Changing a nanobody one residue at a time against a Ras-GEF domain-containing protein

The starting design is a nanobody of 126 residues, modelled against a mostly helical surface of an N-terminal Ras-GEF domain-containing protein from Percomorphaceae. All structures and outcomes described here are computed predictions, and none comes from an experiment.

Target sequence: TMGSSTLGKAASLDALLVECIHAFDDNGDLHANLLPRTLLLMHRWYVTSTELAGKLLMIYPIWQNKNSCRMTRFWIVTFPAEFNLDLGLIQITEEFREVAAQLGCEEHFKLIDISAM

Starting design: EVQLVESGGGLVQPGGSLRLSCAASGRTSSILNMAWFRQAPGQEREFVAGISVKRGITLYADSVRGRFTNSRDNSKNTLYLQMNSLRAEDTAVYYCAAGVLRPGSSSGPGRLYFYWGQGTLVTVSS

Modelled complex:
Amino acid sequence: TMGSSTLGKAASLDALLVECIHAFDDNGDLHANLLPRTLLLMHRWYVTSTELAGKLLMIYPIWQNKNSCRMTRFWIVTFPAEFNLDLGLIQITEEFREVAAQLGCEEHFKLIDISAM
Amino acid sequence: EVQLVESGGGLVQPGGSLRLSCAASGRTSSILNMAWFRQAPGQEREFVAGISVKRGITLYADSVRGRFTNSRDNSKNTLYLQMNSLRAEDTAVYYCAAGVLRPGSSSGPGRLYFYWGQGTLVTVSS
Repeated sequence: TMGSSTLGKAASLDALLVECIHAFDDNGDLHANLLPRTLLLMHRWYVTSTELAGKLLMIYPIWQNKNSCRMTRFWIVTFPAEFNLDLGLIQITEEFREVAAQLGCEEHFKLIDISAM
Repeated sequence: EVQLVESGGGLVQPGGSLRLSCAASGRTSSILNMAWFRQAPGQEREFVAGISVKRGITLYADSVRGRFTNSRDNSKNTLYLQMNSLRAEDTAVYYCAAGVLRPGSSSGPGRLYFYWGQGTLVTVSS
């Protein structure tokens, strides 16, 4: 089978990120899926936070996938200290918000708001 | 109003290499991302590799990871796909795509347009 051992050994960070994005259902619920939290806890061993957020920003317009906004919101809520301390992450998150604003997507714009932190 | 022209496809033996190019013209300053997709006969079009224009951040399908490299020459508005260690399953028409943001105005919200090239055929066969 093509189960978790193949995914765990051969899967790239990119593939795991895409799985995280698909873990959110139509209402934005994770239903106890632990993969998004796990990826966010461990990602710094593999990539910078700026790089991870940049991949989320790239996914958003290419696939017009609102779950990249939901993943970003989950990150902001779950690990807020990064969004106060990591200048690169702050800058690219603001870039993400600007793209959402230019598209007129107020729901997405509000999801990725770090200004109150 | 963005035009994309792919080139560089051809016939190559398994294990060989090819480099695809995608030249973008028109209103290229609004391109956010560029990507390669491919479509084999009887299959749905699948994502291969993407790159963000501003930051150069990349994303790859697992099937091509480690073998394909996506890069962009911003001065020429040209996207490249270096394909190494080619396999028979890489045989497909390869399409360049660009995500273009048209900003909003008083007459309406902004829009995201997705432009496609016409494709270039890559055949990997012994």

Residues are numbered sequentially along each chain, without an antibody numbering scheme. In the binder's CDR2, K54 and R55 form salt bridges with target E95, I57 lies along target E51, G54 and K55, and L59 rests against target D14, M58, I59 and W63. The binder's framework reaches target S12, D14 and W63. CDR1 and CDR3 both meet target P61 and I62, and CDR3 extends to target Q102 and L103.

Each candidate makes a change to the binder and is compared with the baseline, the best design so far.

The first candidate, S52V in CDR2, is predicted to bind worse. The original serine only grazes target M58, and with valine the calculation finds no reliable pose. A branched side chain may be awkward here, but there are no new contacts to confirm that.

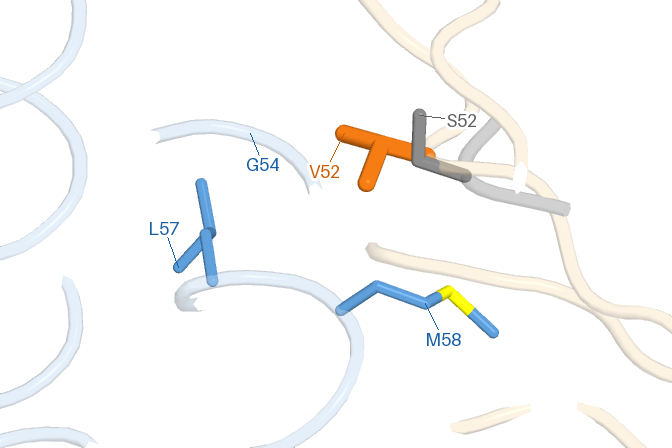
S52V near target G54, L57 and M58, with the old side chain in gray, the new one in orange and target residues in blue. Each close-up shows one of several predicted models, with close polar atoms joined by dashes; the text follows the consensus of the predictions, so the two can differ.

T58A, also in CDR2, underperforms in silico. Threonine and alanine both make a backbone hydrogen bond to target K55, so the contacts do not explain the decline. Preserving a backbone interaction does not guarantee that the side chain is dispensable.

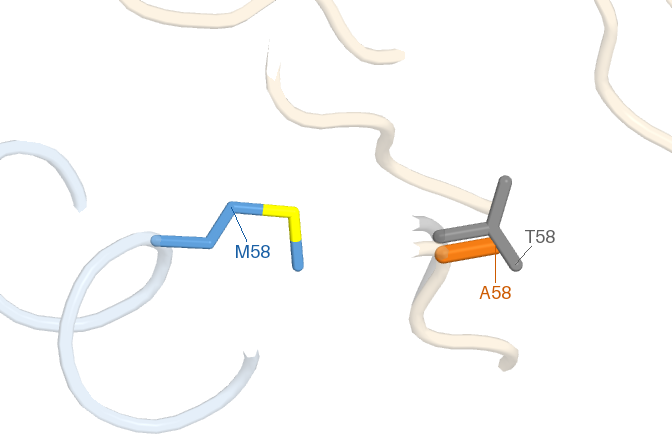
T58A shown with target M58.

With R55N, predicted affinity falls sharply. The binder's arginine lies against target I92 and pairs with target E95, using both its long hydrocarbon stem and its positive tip. Asparagine is shorter and neutral, and the candidate cannot be placed with confidence. Lost reach and charge are the likely causes.

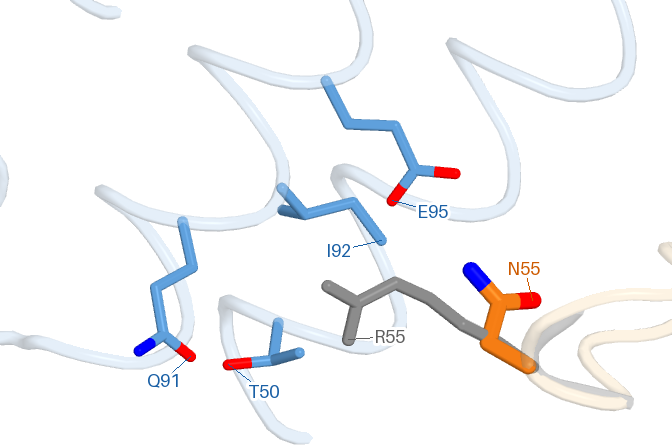
R55N with target T50, Q91, I92 and E95.

S52T is disfavored by the calculation. Threonine makes fuller contact with target M58 than serine does, but binder L32 loses its contact with target P61. Threonine and valine both branch close to the backbone, and their shared decline suggests that position 52 suits the smaller serine.

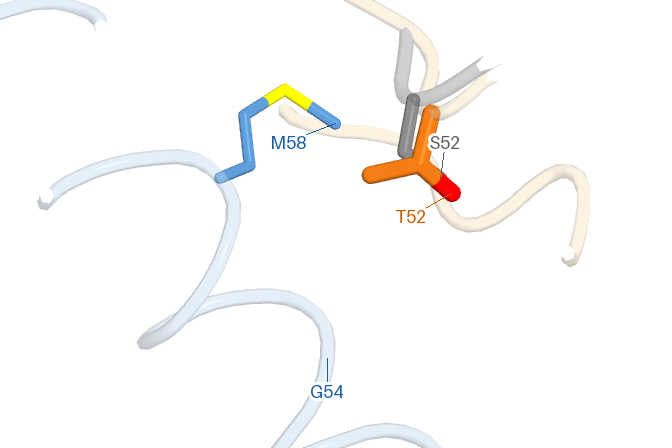
S52T beside target G54 and M58.

L112F, in CDR3, is predicted to improve binding. Leucine touches target P61, whereas phenylalanine spans target P61 and V99. Elsewhere, binder I57 gains contact with target M58 and binder L101 with target V99, while binder L32, N33 and K54 stop packing against target P61, M58 and E95, respectively. The broad ring plausibly covers this nonpolar patch well enough to outweigh those losses. L112F joins the baseline.

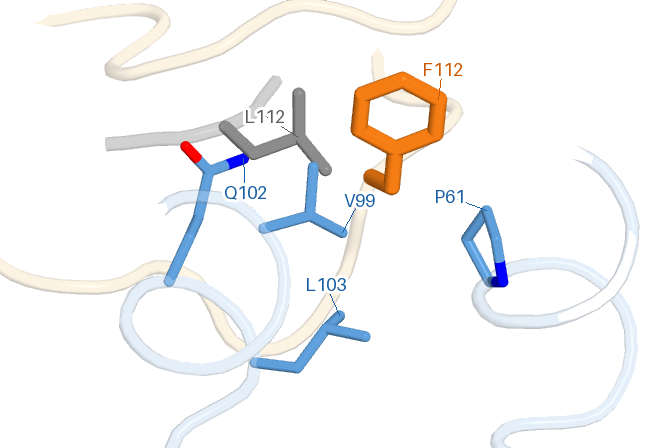
L112F with target P61, V99, Q102 and L103, the old binder overlaid on the new pose.

I51V leaves predicted affinity about the same. Either side chain at this CDR2 position only brushes target M58, so shortening it alters little at the interface. The baseline keeps isoleucine.

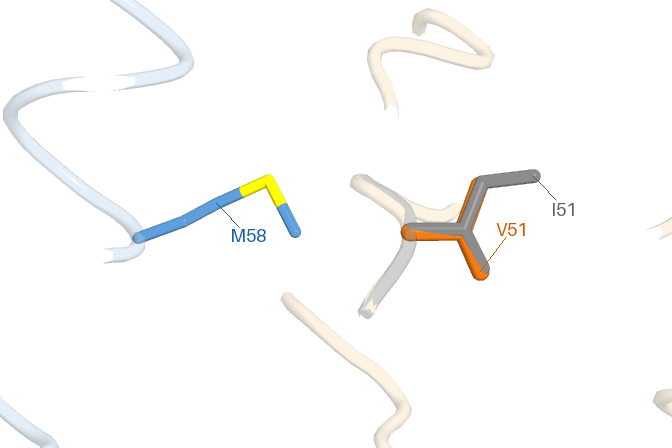
I51V near target M58.

The CDR3 change L101N is predicted to impair binding severely. In the current baseline, this leucine lies against target E98 and V99. Asparagine instead forms a hydrogen bond to target Q102, and binder D62 gains one to target S12. These bonds apparently cannot replace the nonpolar contact, perhaps because polar groups must give up favorable interactions with water to make them.

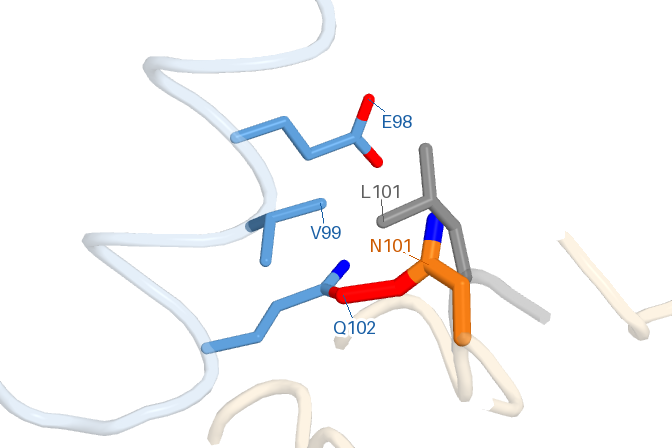
L101N with target E98, V99 and Q102.

R55G is predicted to bind far worse. Glycine removes the entire side chain that meets target I92 and E95, and no dependable pose emerges. It may also loosen the loop, but the similar result with asparagine points to the missing arginine as the common cause.

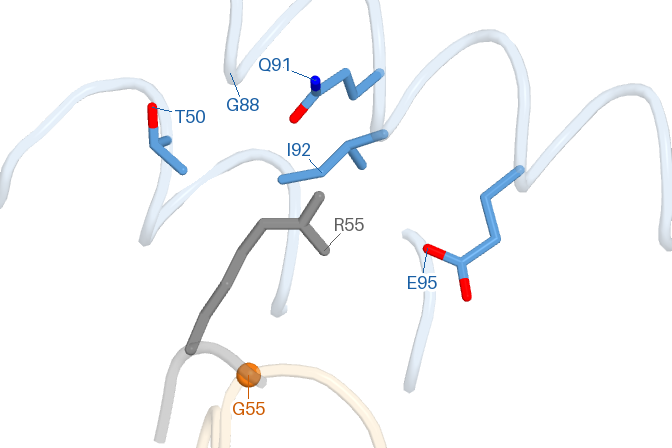
R55G with target T50, G88, Q91, I92 and E95.

L101F underperforms by a wide margin in silico. The ring settles on target Q102 in place of leucine's contacts with target E98 and V99. New contacts from binder D62 to target A15 and from binder F112 to target L103 do not rescue it. Hydrophobicity alone seems insufficient at position 101, where size and shape probably matter too.

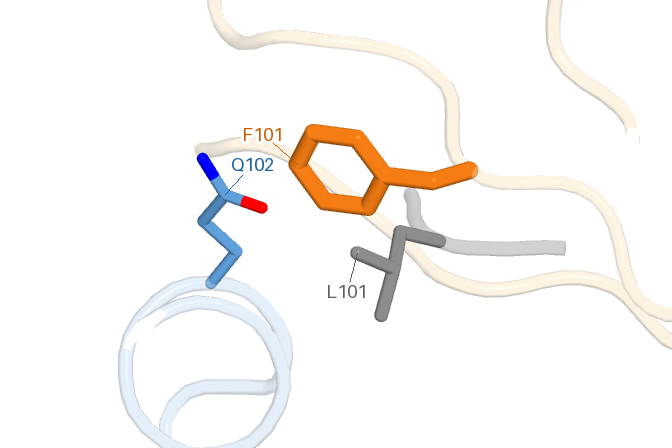
L101F beside target Q102, the old binder overlaid on the new pose.

The calculation is essentially indifferent to L32Y in CDR1. Leucine sits at the fringe of target L57, E95 and V99, while tyrosine lies against that valine and forms a hydrogen bond with the glutamate. The interface looks richer, but the cost of burying polar groups may cancel the gain. The change is not carried forward.

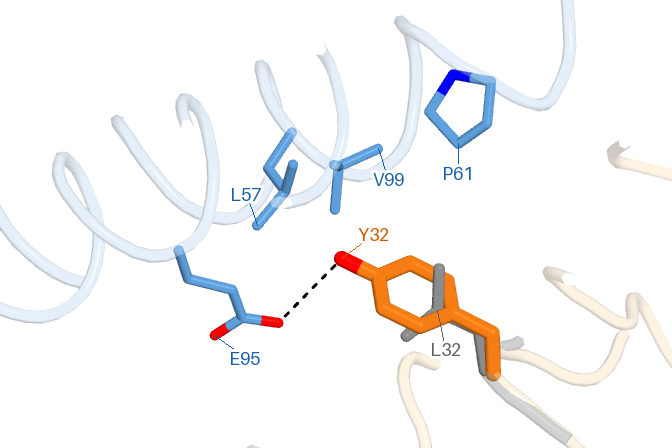
L32Y with target L57, P61, E95 and V99, the old binder overlaid on the new pose.

Predicted affinity falls steeply with L59A. This CDR2 leucine fits against target D14, M58 and I59, and the alanine candidate has no trustworthy pose. A methyl group is probably too small to cover the nonpolar surface offered by the target's methionine and isoleucine.

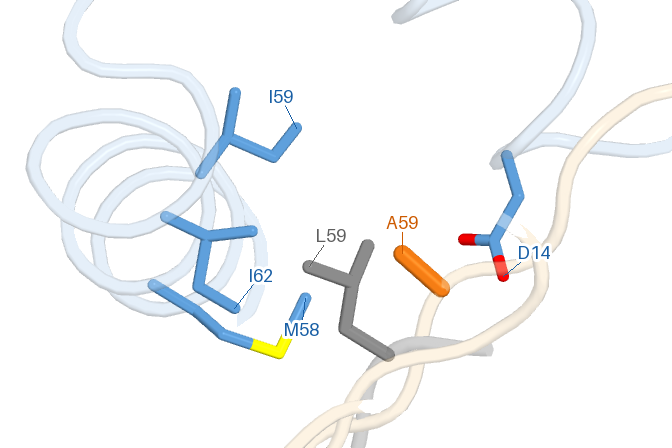
L59A with target D14, M58, I59 and I62.

G108S, in CDR3, is predicted to bind about as well as the baseline. Glycine has only a glancing contact with target Q102, and serine adds a hydrogen bond to that residue's backbone. Such a bond may be worth little where water can serve equally well. Glycine stays in the baseline.

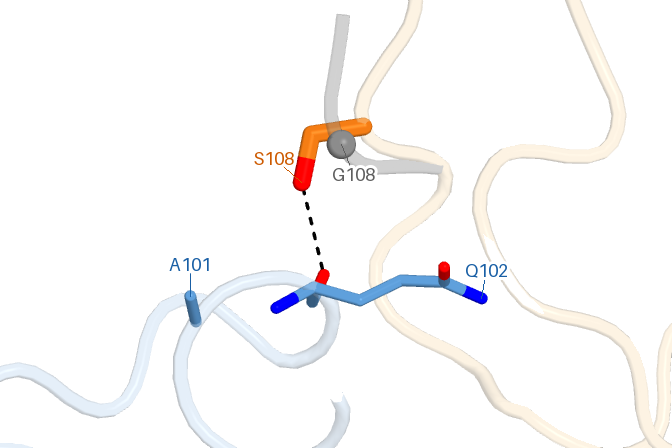
G108S near target A101 and Q102.

G50V makes no appreciable difference in silico. In place of a glycine that scarcely reaches target M58, valine contacts both M58 and I62 of the target. However, binder Y60 loses its backbone hydrogen bond to target D14, so a gain in CDR2 may be offset in the framework. The baseline is unchanged.

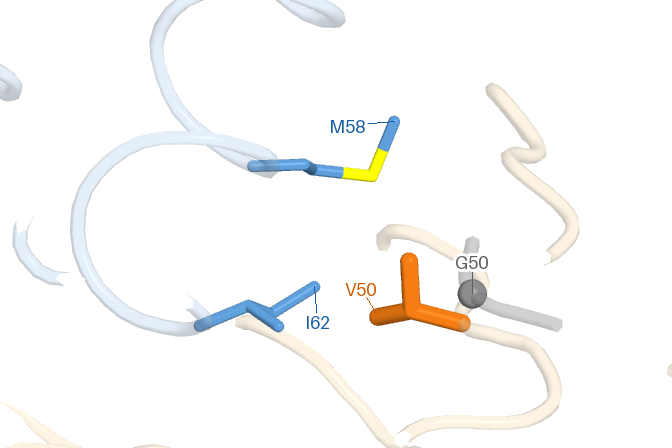
G50V beside target M58 and I62.

L101Q is strongly disfavored by the calculation. Glutamine puts a polar amide where leucine meets target E98 and V99, and the resulting pose is too uncertain to interpret. Taken with the asparagine and phenylalanine results, this suggests that the site prefers a medium-sized aliphatic side chain.

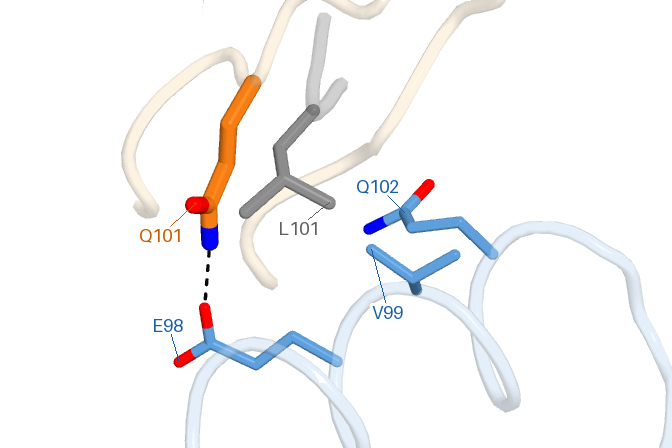
L101Q with target E98, V99 and Q102.

G108F outperforms the baseline in silico. Glycine just skims target Q102, and phenylalanine makes no consistent contact with the target at all. The differences appear elsewhere: binder K54 regains packing against target E95, binder D62 forms a hydrogen bond to target S12 and touches target A15, and binder I57 leaves target M58. Phenylalanine may alter the shape of CDR3 and so the seating of the nanobody, though its own contacts offer no explanation. The baseline becomes L112F + G108F.

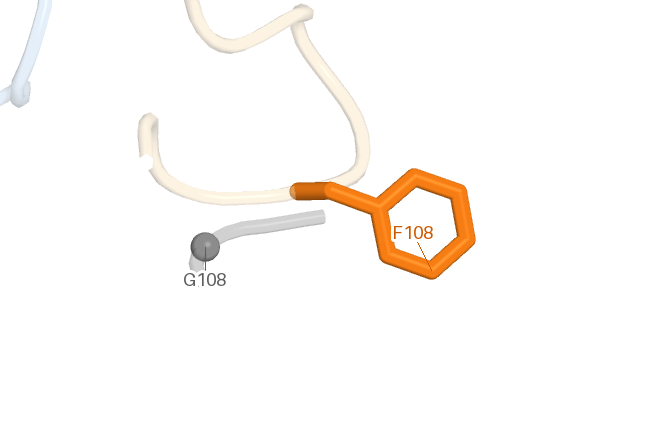
G108F with the old binder overlaid on the new pose and no target residue close enough to draw.

L59Y is predicted to bind much worse. Leucine here nestles among target D14, M58, I59 and W63, whereas the tyrosine candidate yields no convincing pose. Its long, rigid ring and hydroxyl may not fit that space. Since alanine also fares badly, the site appears sensitive to both too little bulk and too much.

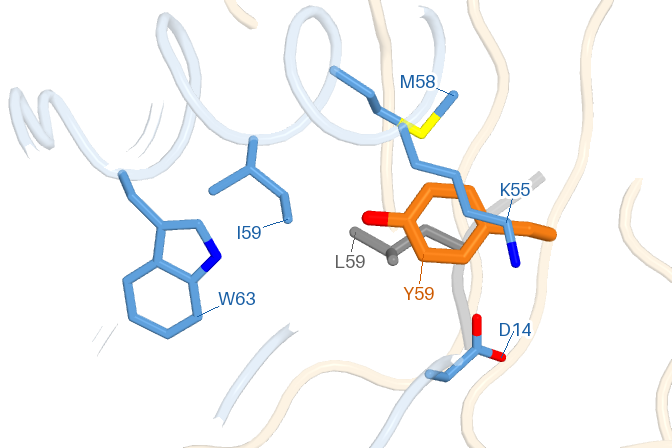
L59Y with target D14, K55, M58, I59 and W63.

With G110M in CDR3, predicted affinity falls a long way. Glycine lightly touches target Q102 and L103. Methionine lies against target Q102 and shares a hydrogen bond with it between backbones, while binder F47 gains contact with target I62. Yet binder K54 loses both its packing and its salt bridge with target E95, and binder L101 loses target V99. The added side chain seems to gain local contact at the expense of more valuable interactions.

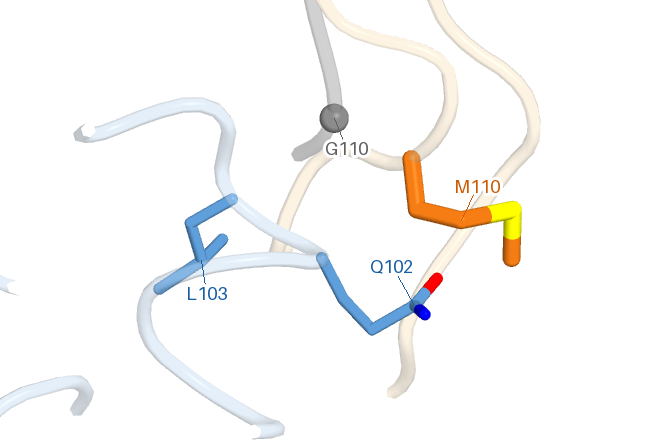
G110M beside target Q102 and L103.

Predicted affinity rises with G99V in CDR3. The glycine has no stable contact with the target, while the new valine rests on target P61. Binder N33 shifts from target I62 to M58, binder F47 gains contact with target I62 as binder F112 loses it, and the backbones of binder G110 and target L103 form a hydrogen bond. A compact nonpolar side chain suits the proline ring and probably fills unused space beside it. G99V is carried forward.

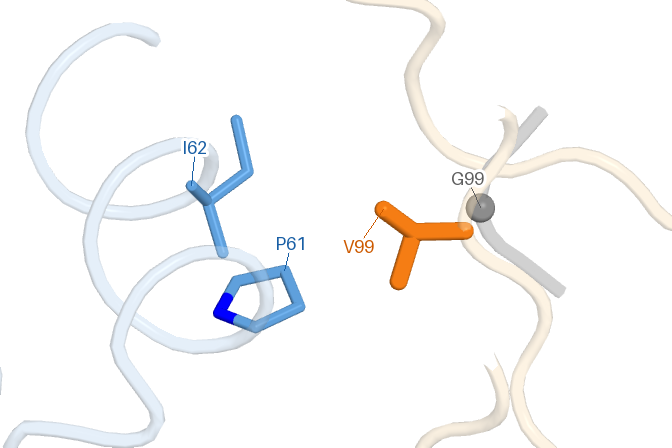
G99V near target P61 and I62.

The best design overall is G99V + G108F + L112F, which is predicted to bind far better than the starting design and has a confidently modelled interface. All of its changes lie in CDR3.

Final design: EVQLVESGGGLVQPGGSLRLSCAASGRTSSILNMAWFRQAPGQEREFVAGISVKRGITLYADSVRGRFTNSRDNSKNTLYLQMNSLRAEDTAVYYCAAVVLRPGSSSFPGRFYFYWGQGTLVTVSS

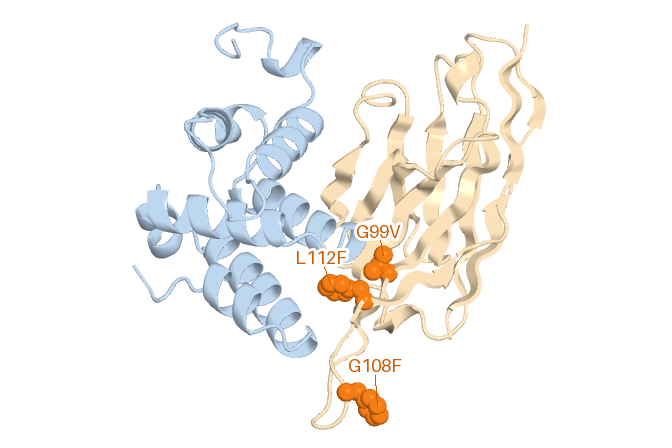
The whole final complex, with the target in pale blue, the binder in pale orange and the side chains of G99V + G108F + L112F as orange spheres.

Against this target, the predictions favor nonpolar coverage of the surface around target P61, V99 and L103. On the binder, that means a compact valine at position 99, leucine at 101 and an aromatic ring at 112, which in the final model reaches target Y60, P61, Q64, V99 and L103. They also favor phenylalanine at binder position 108, apparently for an indirect reason. In CDR2, they favor keeping the long, positive R55, which joins binder K54 in pairing with target E95, and keeping L59 against target M58, I59 and W63.

The calculation disfavors shortening and neutralizing binder R55, replacing L59 with a tiny or aromatic side chain, and replacing L101 with a polar or aromatic one. It also prefers the binder's S52 to branched residues, T58 to alanine and G110 to methionine. Extra contacts from tyrosine at 32, valine at 50 or serine at 108 bring no clear predicted gain, so a new contact is best judged by what happens across the whole interface.